# Substitutions in a minibinder against Immunity protein 50

The target was Immunity protein 50 from Actinopolymorpha.

Target sequence: MDESAVLFEGCRPWTEPGASAYEPELLDGRMLHFHEMDLQRIEIEPEQRRLTLWLRWHPDWLPEEIRDSPVARIEPHGARVVDWQEEPVEDLPPGVGREVCGVDFYPPNLLHFQSFNVAFTARVRRVSLAVLPTER

Starting binder sequence: GASGYNPLRFDYSEPGPTEAEIQERVREVRDFARDELKSTDFVVSTFRLPTGGLSVNLAYKPPPNQ

Co-folded model of the target and the binder:
Amino acid sequence: MDESAVLFEGCRPWTEPGASAYEPELLDGRMLHFHEMDLQRIEIEPEQRRLTLWLRWHPDWLPEEIRDSPVARIEPHGARVVDWQEEPVEDLPPGVGREVCGVDFYPPNLLHFQSFNVAFTARVRRVSLAVLPTER
Amino acid sequence: GASGYNPLRFDYSEPGPTEAEIQERVREVRDFARDELKSTDFVVSTFRLPTGGLSVNLAYKPPPNQ
Repeated sequence: MDESAVLFEGCRPWTEPGASAYEPELLDGRMLHFHEMDLQRIEIEPEQRRLTLWLRWHPDWLPEEIRDSPVARIEPHGARVVDWQEEPVEDLPPGVGREVCGVDFYPPNLLHFQSFNVAFTARVRRVSLAVLPTER
Repeated sequence: GASGYNPLRFDYSEPGPTEAEIQERVREVRDFARDELKSTDFVVSTFRLPTGGLSVNLAYKPPPNQ
């Protein structure tokens, strides 16, 4: 009964006034801007109720203060995908389908993610955010 | 690559946009890309939002500056 709040690790909780899932604040005060990034892959681990979104900055927009960590990882836990949409856009230029177009948190527990050609909504219990020097 | 873009968001009454309303928004965004941005190379995608609204995304190349 006492598990109503989603937990956020690695960033300022997206439920706080003025917080943004699309422009999140890391614990050290650095701001990320997901619109500067491409989706590299989505890993789905249903038995663990875990999703992992691997994102990478566009080379032209990589901030100097984070240049040694060009990868971002969003890792929802206790996650259940409740909606999945794909846009079959013909003849996409290389890379266009992967551009991040939205990361939104709808209280109490819905995470919404969009790239140009894929969107999903998941019900989540915990969200971890990290920046990393490389994937995997 | 394509030039930068912010998603456009549109609100709709329940149960959300009809297919015809979605296609009208797509046409408006395509017309904008052609007429205002002067692009000959663009793509549009749409997604229904959990709120019942619509997100419309545009990626485009500006015209050659020749």

All structures and binding outcomes described here were predicted by computation, and none was measured.

## The binder's strands

The first variant carried R9A, in strand 1 of the binder, and predicted binding was improved. Arg9 had formed a salt bridge with target Asp104, whereas alanine only grazed target Cys101. Binder Pro7 and Leu49 lost their packing on target Cys101 and His112, respectively, but the N-terminal loop gained a hold: Ala2 made a backbone hydrogen bond to target His58, and Ser3 settled against target Gly95 and Val96. These gains may have outweighed the losses. The variant became the parent.

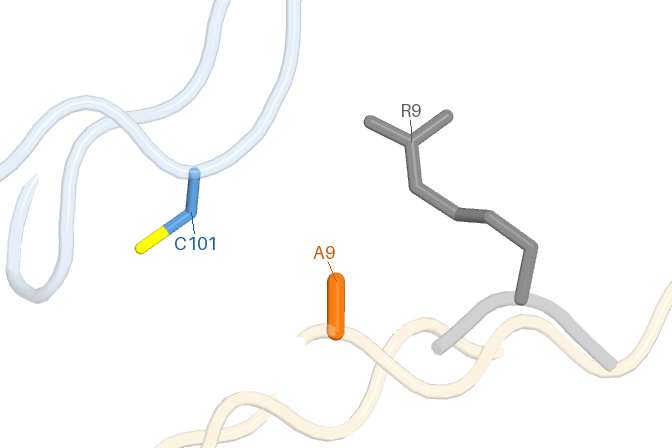
R9A near target Cys101, with the old binder laid onto the new pose, the old side chain in gray, the new one in orange and the target in blue. Throughout, dashed lines are the polar contacts of just the one model drawn; only those that persist from model to model count as bonds in the text.

Combining F47H in strand 2, P50S in the following loop and L58V in strand 3 made predicted affinity far lower. In the parent, Phe47 lay across target Gln85, Glu87, Gln114 and Phe116 through Ala119. Pro50 rested on target Tyr106, His112 and Thr121, while Leu58 hardly reached target Phe116. The variant could not be placed reliably on the target. Smaller, more polar side chains at 47 and 50 plausibly covered these surfaces less well, though no substitution was isolated. The parent was kept.

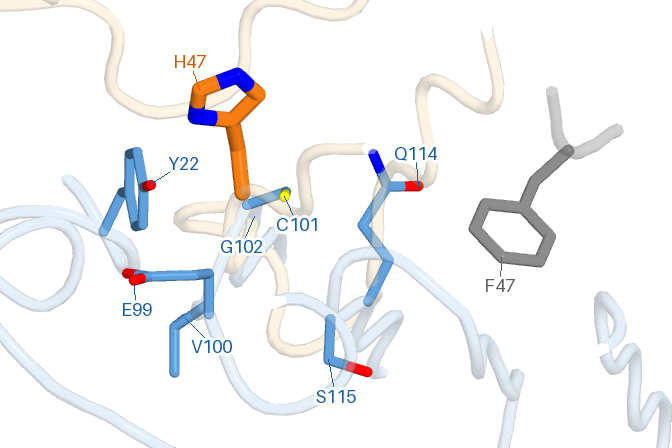
F47H overlaid on the parent's pose, with target residues including Tyr22, Glu99, Cys101 and Gln114.

V43A, in strand 2, was predicted to be tolerated. Valine had touched target Leu92, Pro93 and Phe116, and the shorter alanine reached only Phe116. The contacts with Leu92 and Pro93 therefore seemed to contribute little. With no clear gain, Val43 stayed.

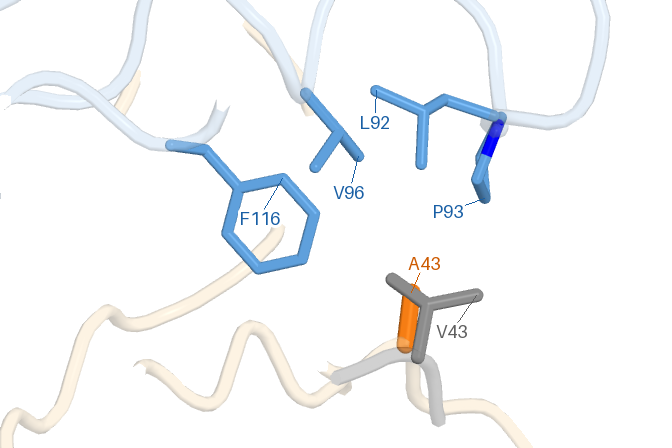
V43A beside target Leu92, Pro93, Val96 and Phe116.

With G1Q at the N-terminus, F47Q in strand 2 and A59V in strand 3, predicted binding was essentially unchanged. The binder adopted a different pose, however. Neither glutamine held a steady contact, and Val59 lay against target Glu43, whereas Ala59 had lain against Phe116. The result thus said little about whether glutamine could replace Phe47 at the original site, and the variant was not carried forward.

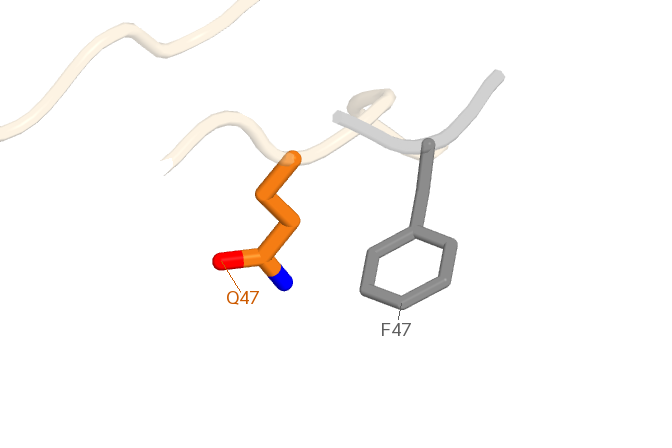
F47Q with the old binder laid onto the new pose and no target residue near enough to be drawn.

The modelled interaction got much weaker with R48E, in strand 2. Arg48 had hydrogen-bonded through its backbone to target Gln85, and the variant had no dependable pose. Glutamate can offer the same backbone bond, so its charge was a likelier cause: this edge of the target carries Asp83 and Glu87, which could repel another carboxylate. Arg48 was retained.

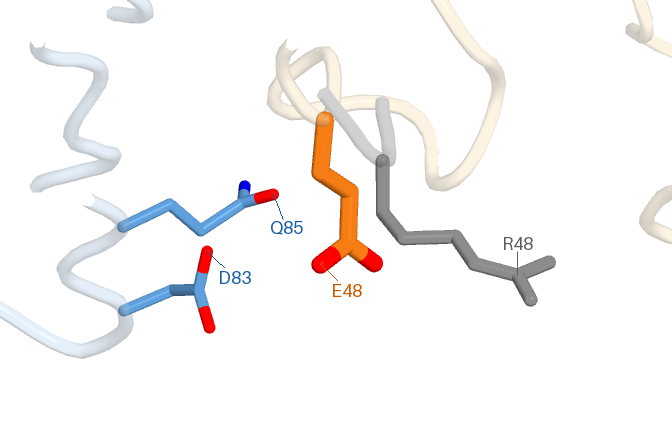
R48E overlaid on the parent's pose, near target Asp83 and Gln85.

A variant with S45M and F47W in strand 2 and T51L in the next loop was expected to be a far weaker binder. In the parent, Ser45 sat against target Phe116 and hydrogen-bonded to its backbone, Phe47 covered the neighboring patch, and Thr51 touched target Tyr106. No trustworthy complex emerged for the variant, which was dropped. Methionine lacks serine's hydroxyl and tryptophan needs more room than phenylalanine, so a lost bond and crowding were both possible.

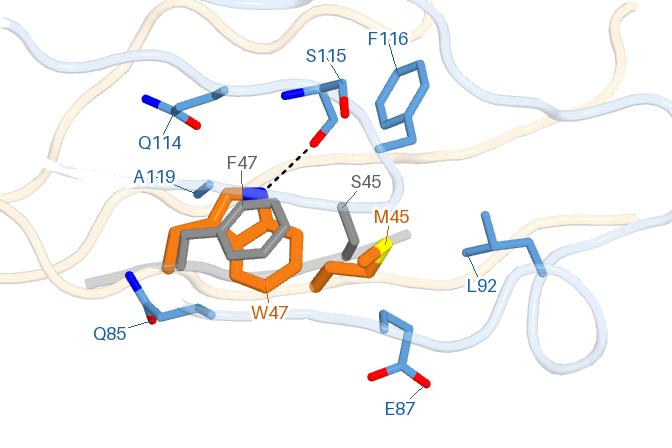
F47W and S45M among target residues including Gln85, Glu87, Gln114 and Phe116.

## The N-terminal loop and neighboring strands

A2P, in the N-terminal loop, left predicted binding about the same. The backbone hydrogen bond from Ala2 to target His58 gave way to packing of the proline ring on target Asp38 and His58, apparently an even trade. The parent did not change.

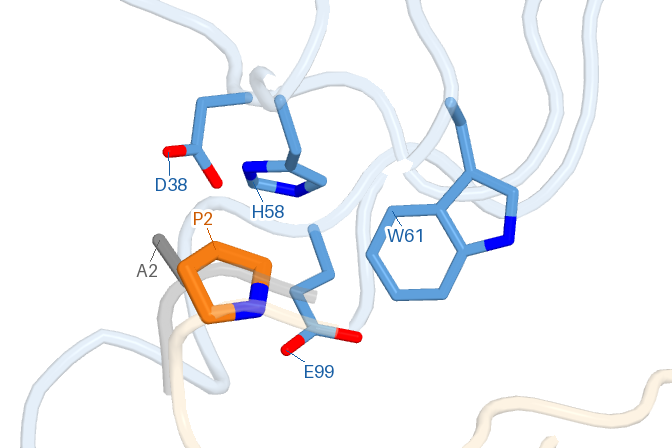
A2P with target Asp38, His58, Trp61 and Glu99.

L58F, in strand 3, was predicted to be severely damaging. Leu58 had only brushed target Phe116, so direct contacts did not explain why the variant lacked a reliable pose. The larger ring may have disturbed the binder's own packing. Leucine was kept.

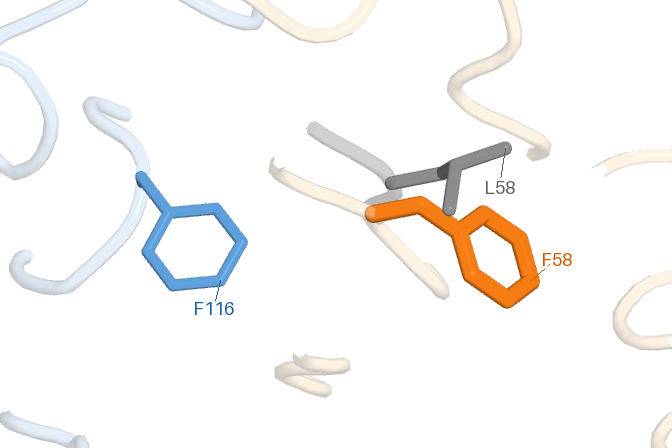
L58F and target Phe116.

Together, G1R and A2S at the N-terminus and N57I in strand 3 reduced predicted binding. Arg1 made only glancing contact with target His58, and Ser2 leaned on that histidine without the backbone hydrogen bond of Ala2. Ile57 preserved the packing on target Cys101 and Phe116 but, having no side-chain amide, lost the hydrogen bond to target Gln114. Either missing bond could have contributed, and the variant was set aside.

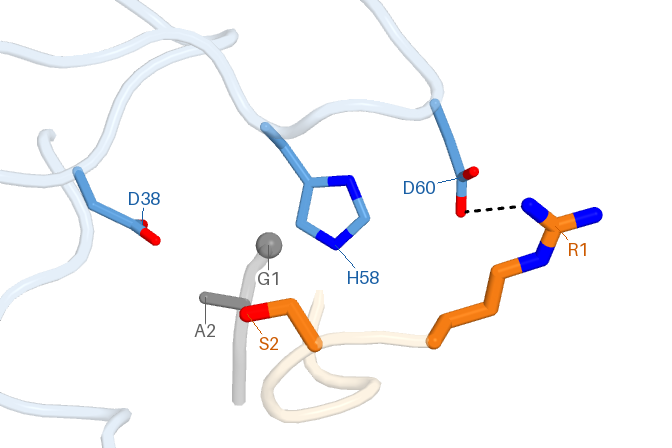
G1R and A2S near target Asp38, His58 and Asp60, with the old binder laid onto the new pose.

The next variant joined A2P with P7I in strand 1 and D35R in the helix, and predicted affinity was far higher. Pro7 had only skimmed the surface. Ile7 packed against target His35, Glu36 and Glu99 and made backbone hydrogen bonds to His35 and Glu36. Pro2 rested on target His58 and Glu99, while binder Gly1 and Ser3 gained backbone hydrogen bonds to target Glu36 and Glu99, respectively.

Isoleucine supplies a branched nonpolar side chain and the backbone NH that proline lacks, which may have helped seat the whole segment. Arg35 had no steady contact, although its charge might suit this acidic target. A2P alone had been neutral, but the contributions within the combination could not be separated. All three substitutions entered the parent.

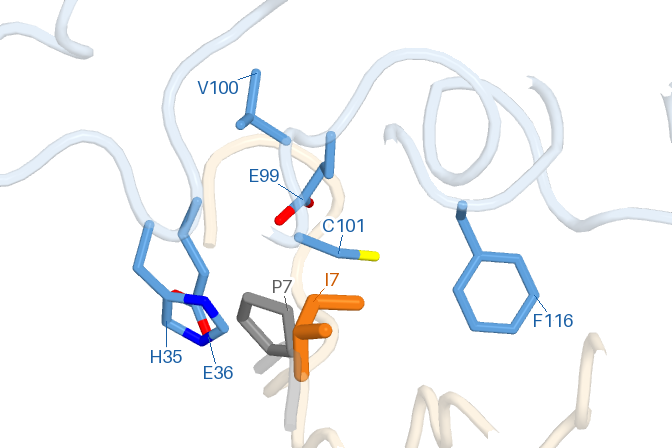
P7I among target His35, Glu36, Glu99, Val100, Cys101 and Phe116.

When S3L in the N-terminal loop was combined with F47T and L58Y in the strands, the modelled interaction got much weaker. The parent's Ser3 nestled against target Gly95, Val96 and Glu99, bonding to Glu99 through both backbone and side chain. The variant could not be positioned with confidence. Removing that hydroxyl, losing the Phe47 ring and adding bulk at 58 were all plausible causes, and none of the substitutions was kept.

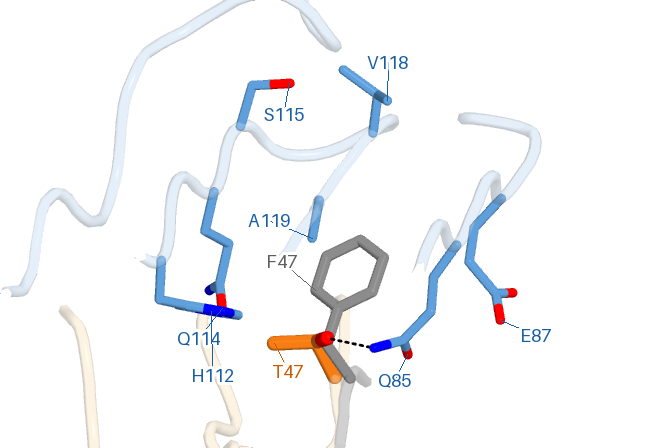
F47T with target residues including Gln85, Glu87, Gln114 and Val118.

Y5R, in the N-terminal loop, lowered predicted affinity. Tyr5 had covered target Pro93 and Val96, but arginine retained only Pro93. Nearby, binder Gly1 and Ile7 lost their backbone hydrogen bonds to target Glu36 and His35, respectively, and Pro2 came off target Glu99. An aromatic ring on this nonpolar patch appeared to steady the entire loop. Tyr5 stayed.

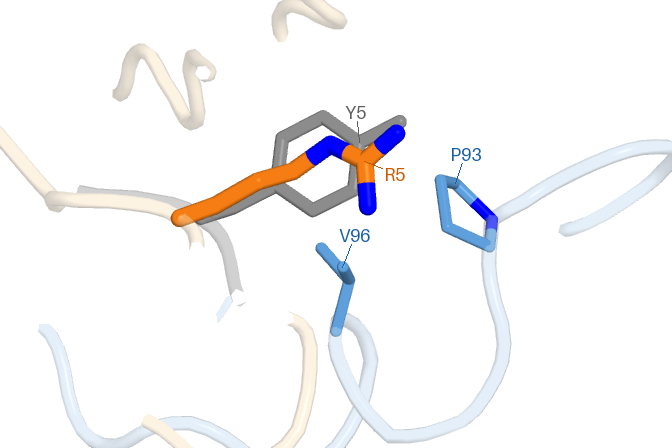
Y5R beside target Pro93 and Val96.

S3A in the loop, with F47D and L49F in strand 2, sharply reduced predicted binding. No credible pose was obtained. Alanine could not reproduce the side-chain bond from Ser3 to target Glu99, and aspartate put a negative charge where Phe47 had met target Glu87 and Phe116. Leu49 had lain at the fringe of target Tyr106, His112 and Gln114, and the effect of enlarging it was unclear. The parent was retained.

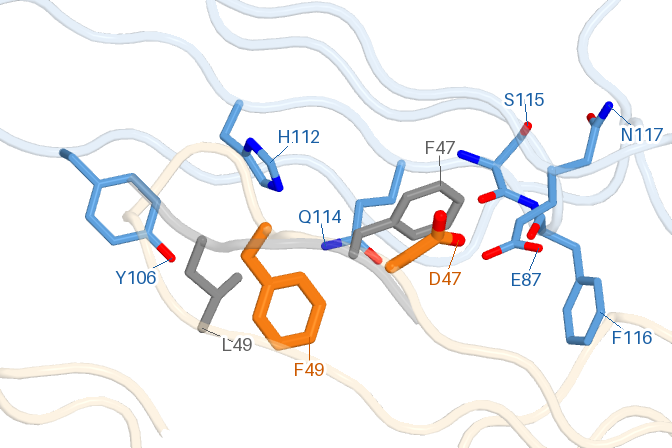
F47D and L49F overlaid on the parent's pose, with target residues including Glu87, Tyr106, His112 and Phe116.

## Across the target's sheet

A9R, which returned arginine to strand 1, was predicted to be advantageous. Ala9 had no steady contact, whereas Arg9 formed the salt bridge with target Asp104 again and also lay along target Gln114. Since removing this arginine had helped earlier, its value depended on the rest of the binder. Perhaps the remodelled N-terminal segment now allowed the loop contacts and the salt bridge to coexist. This variant became the parent.

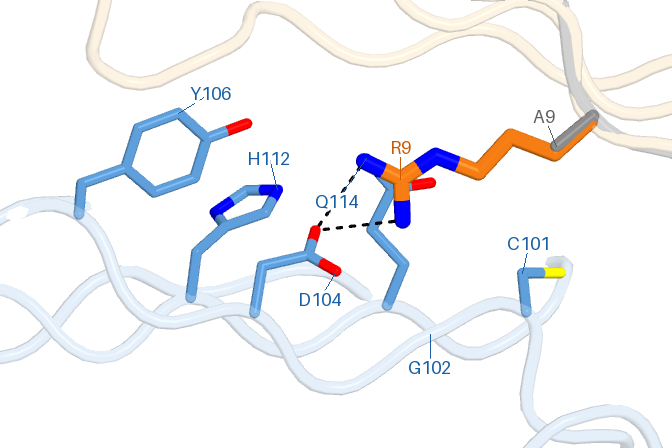
A9R with target residues including Cys101, Asp104, Tyr106 and Gln114.

On this parent, L58F in strand 3 again gave much lower predicted affinity. Phenylalanine, like leucine, scarcely met target Phe116. Binder Ile7 gained packing on Phe116, and Arg9 lost its packing on target Gln114. These small shifts did not account for so large a drop, leaving strain within the binder as a possible cause. Leu58 remained.

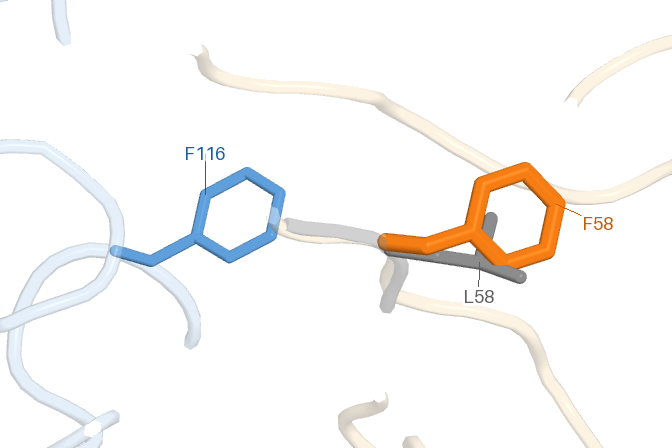
L58F near target Phe116.

The loop substitutions S3D and P50K, together with N57L in strand 3, were predicted to be highly damaging. Asp3 lost the bonds to target Glu99, possibly through charge repulsion, and only grazed target Pro94 and Gly95. Lys50 touched target Val82 and Thr121 but left the Tyr106 and His112 rings. Leu57 kept its packing without the hydrogen bond to target Gln114.

Elsewhere, binder Gly1 lost its bond to target Glu36, and Ile7 exchanged target His35 for Phe116. Arg9 gained a hydrogen bond to the backbone of target Cys101, which evidently did not compensate. No single substitution could be blamed, and the variant was discarded.

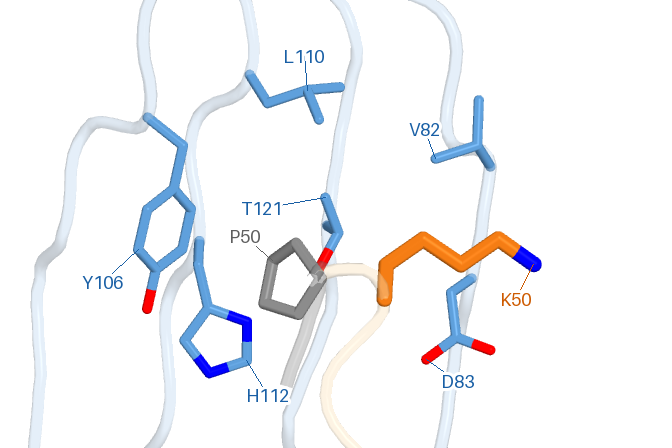
P50K among target residues including Val82, Tyr106, His112 and Thr121.

Predicted binding was about unchanged by R48V, in strand 2. Valine maintained the backbone hydrogen bond to target Gln85, although binder Arg9 slipped off target Gln114. Set beside R48E, this suggested that position 48 did not need a positive charge but accepted a negative one poorly. The parent kept Arg48.

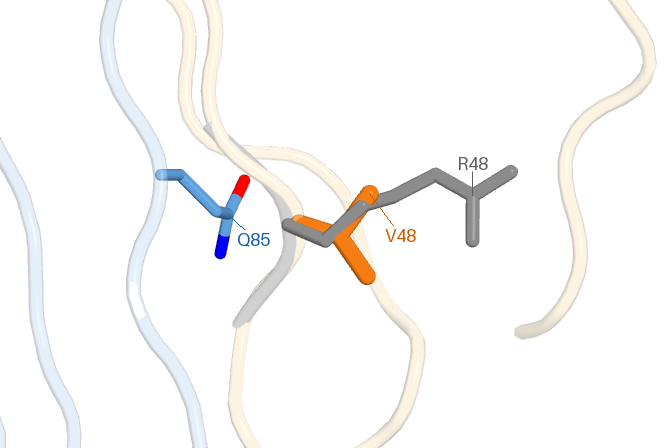
R48V next to target Gln85.

## The whole interface

The best design was the parent produced by A9R. It differed from the start by A2P, P7I and D35R, had a confidently modelled interface, and was expected to be a far stronger binder.

Final sequence: GPSGYNILRFDYSEPGPTEAEIQERVREVRDFARRELKSTDFVVSTFRLPTGGLSVNLAYKPPPNQ

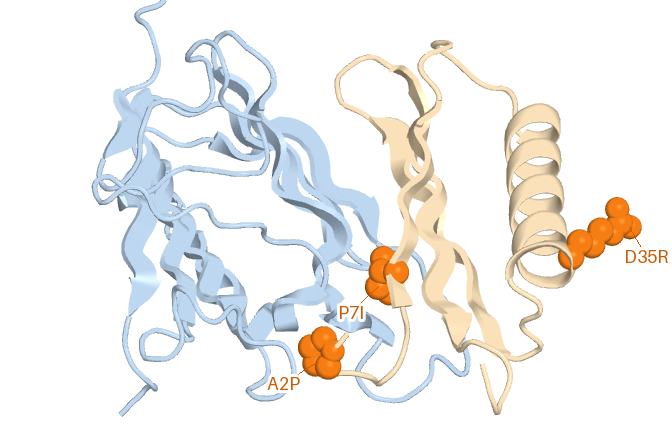
The final complex, with the target in pale blue, the binder in pale orange and side chains that differ from the start as orange spheres.

The predictions favored a binder that covered the target's surface around Gln114 and Phe116 while anchoring its N-terminal segment near target His35, Glu36 and Glu99. In the binder's strands, that meant phenylalanine at 47, small hydrogen-bonding side chains at Ser45, Ser55 and Asn57, and a backbone bond from position 48 to target Gln85, with Pro50 and Thr51 beside target Tyr106. Support for most of these came from contacts or combined substitutions. Near the N-terminus, the favored set was proline at 2, serine at 3, an aromatic ring at 5 and isoleucine at 7. With those in place, arginine at 9 was favored opposite target Asp104.

Alanine at 43 and valine at 48 were tolerated in the models. The clearest things to avoid were glutamate at 48, phenylalanine at 58 and arginine at 5. Less directly, the predictions argued against replacing Phe47 or Pro50, and against giving up the hydrogen bonds of Ser3, Ser45 and Asn57.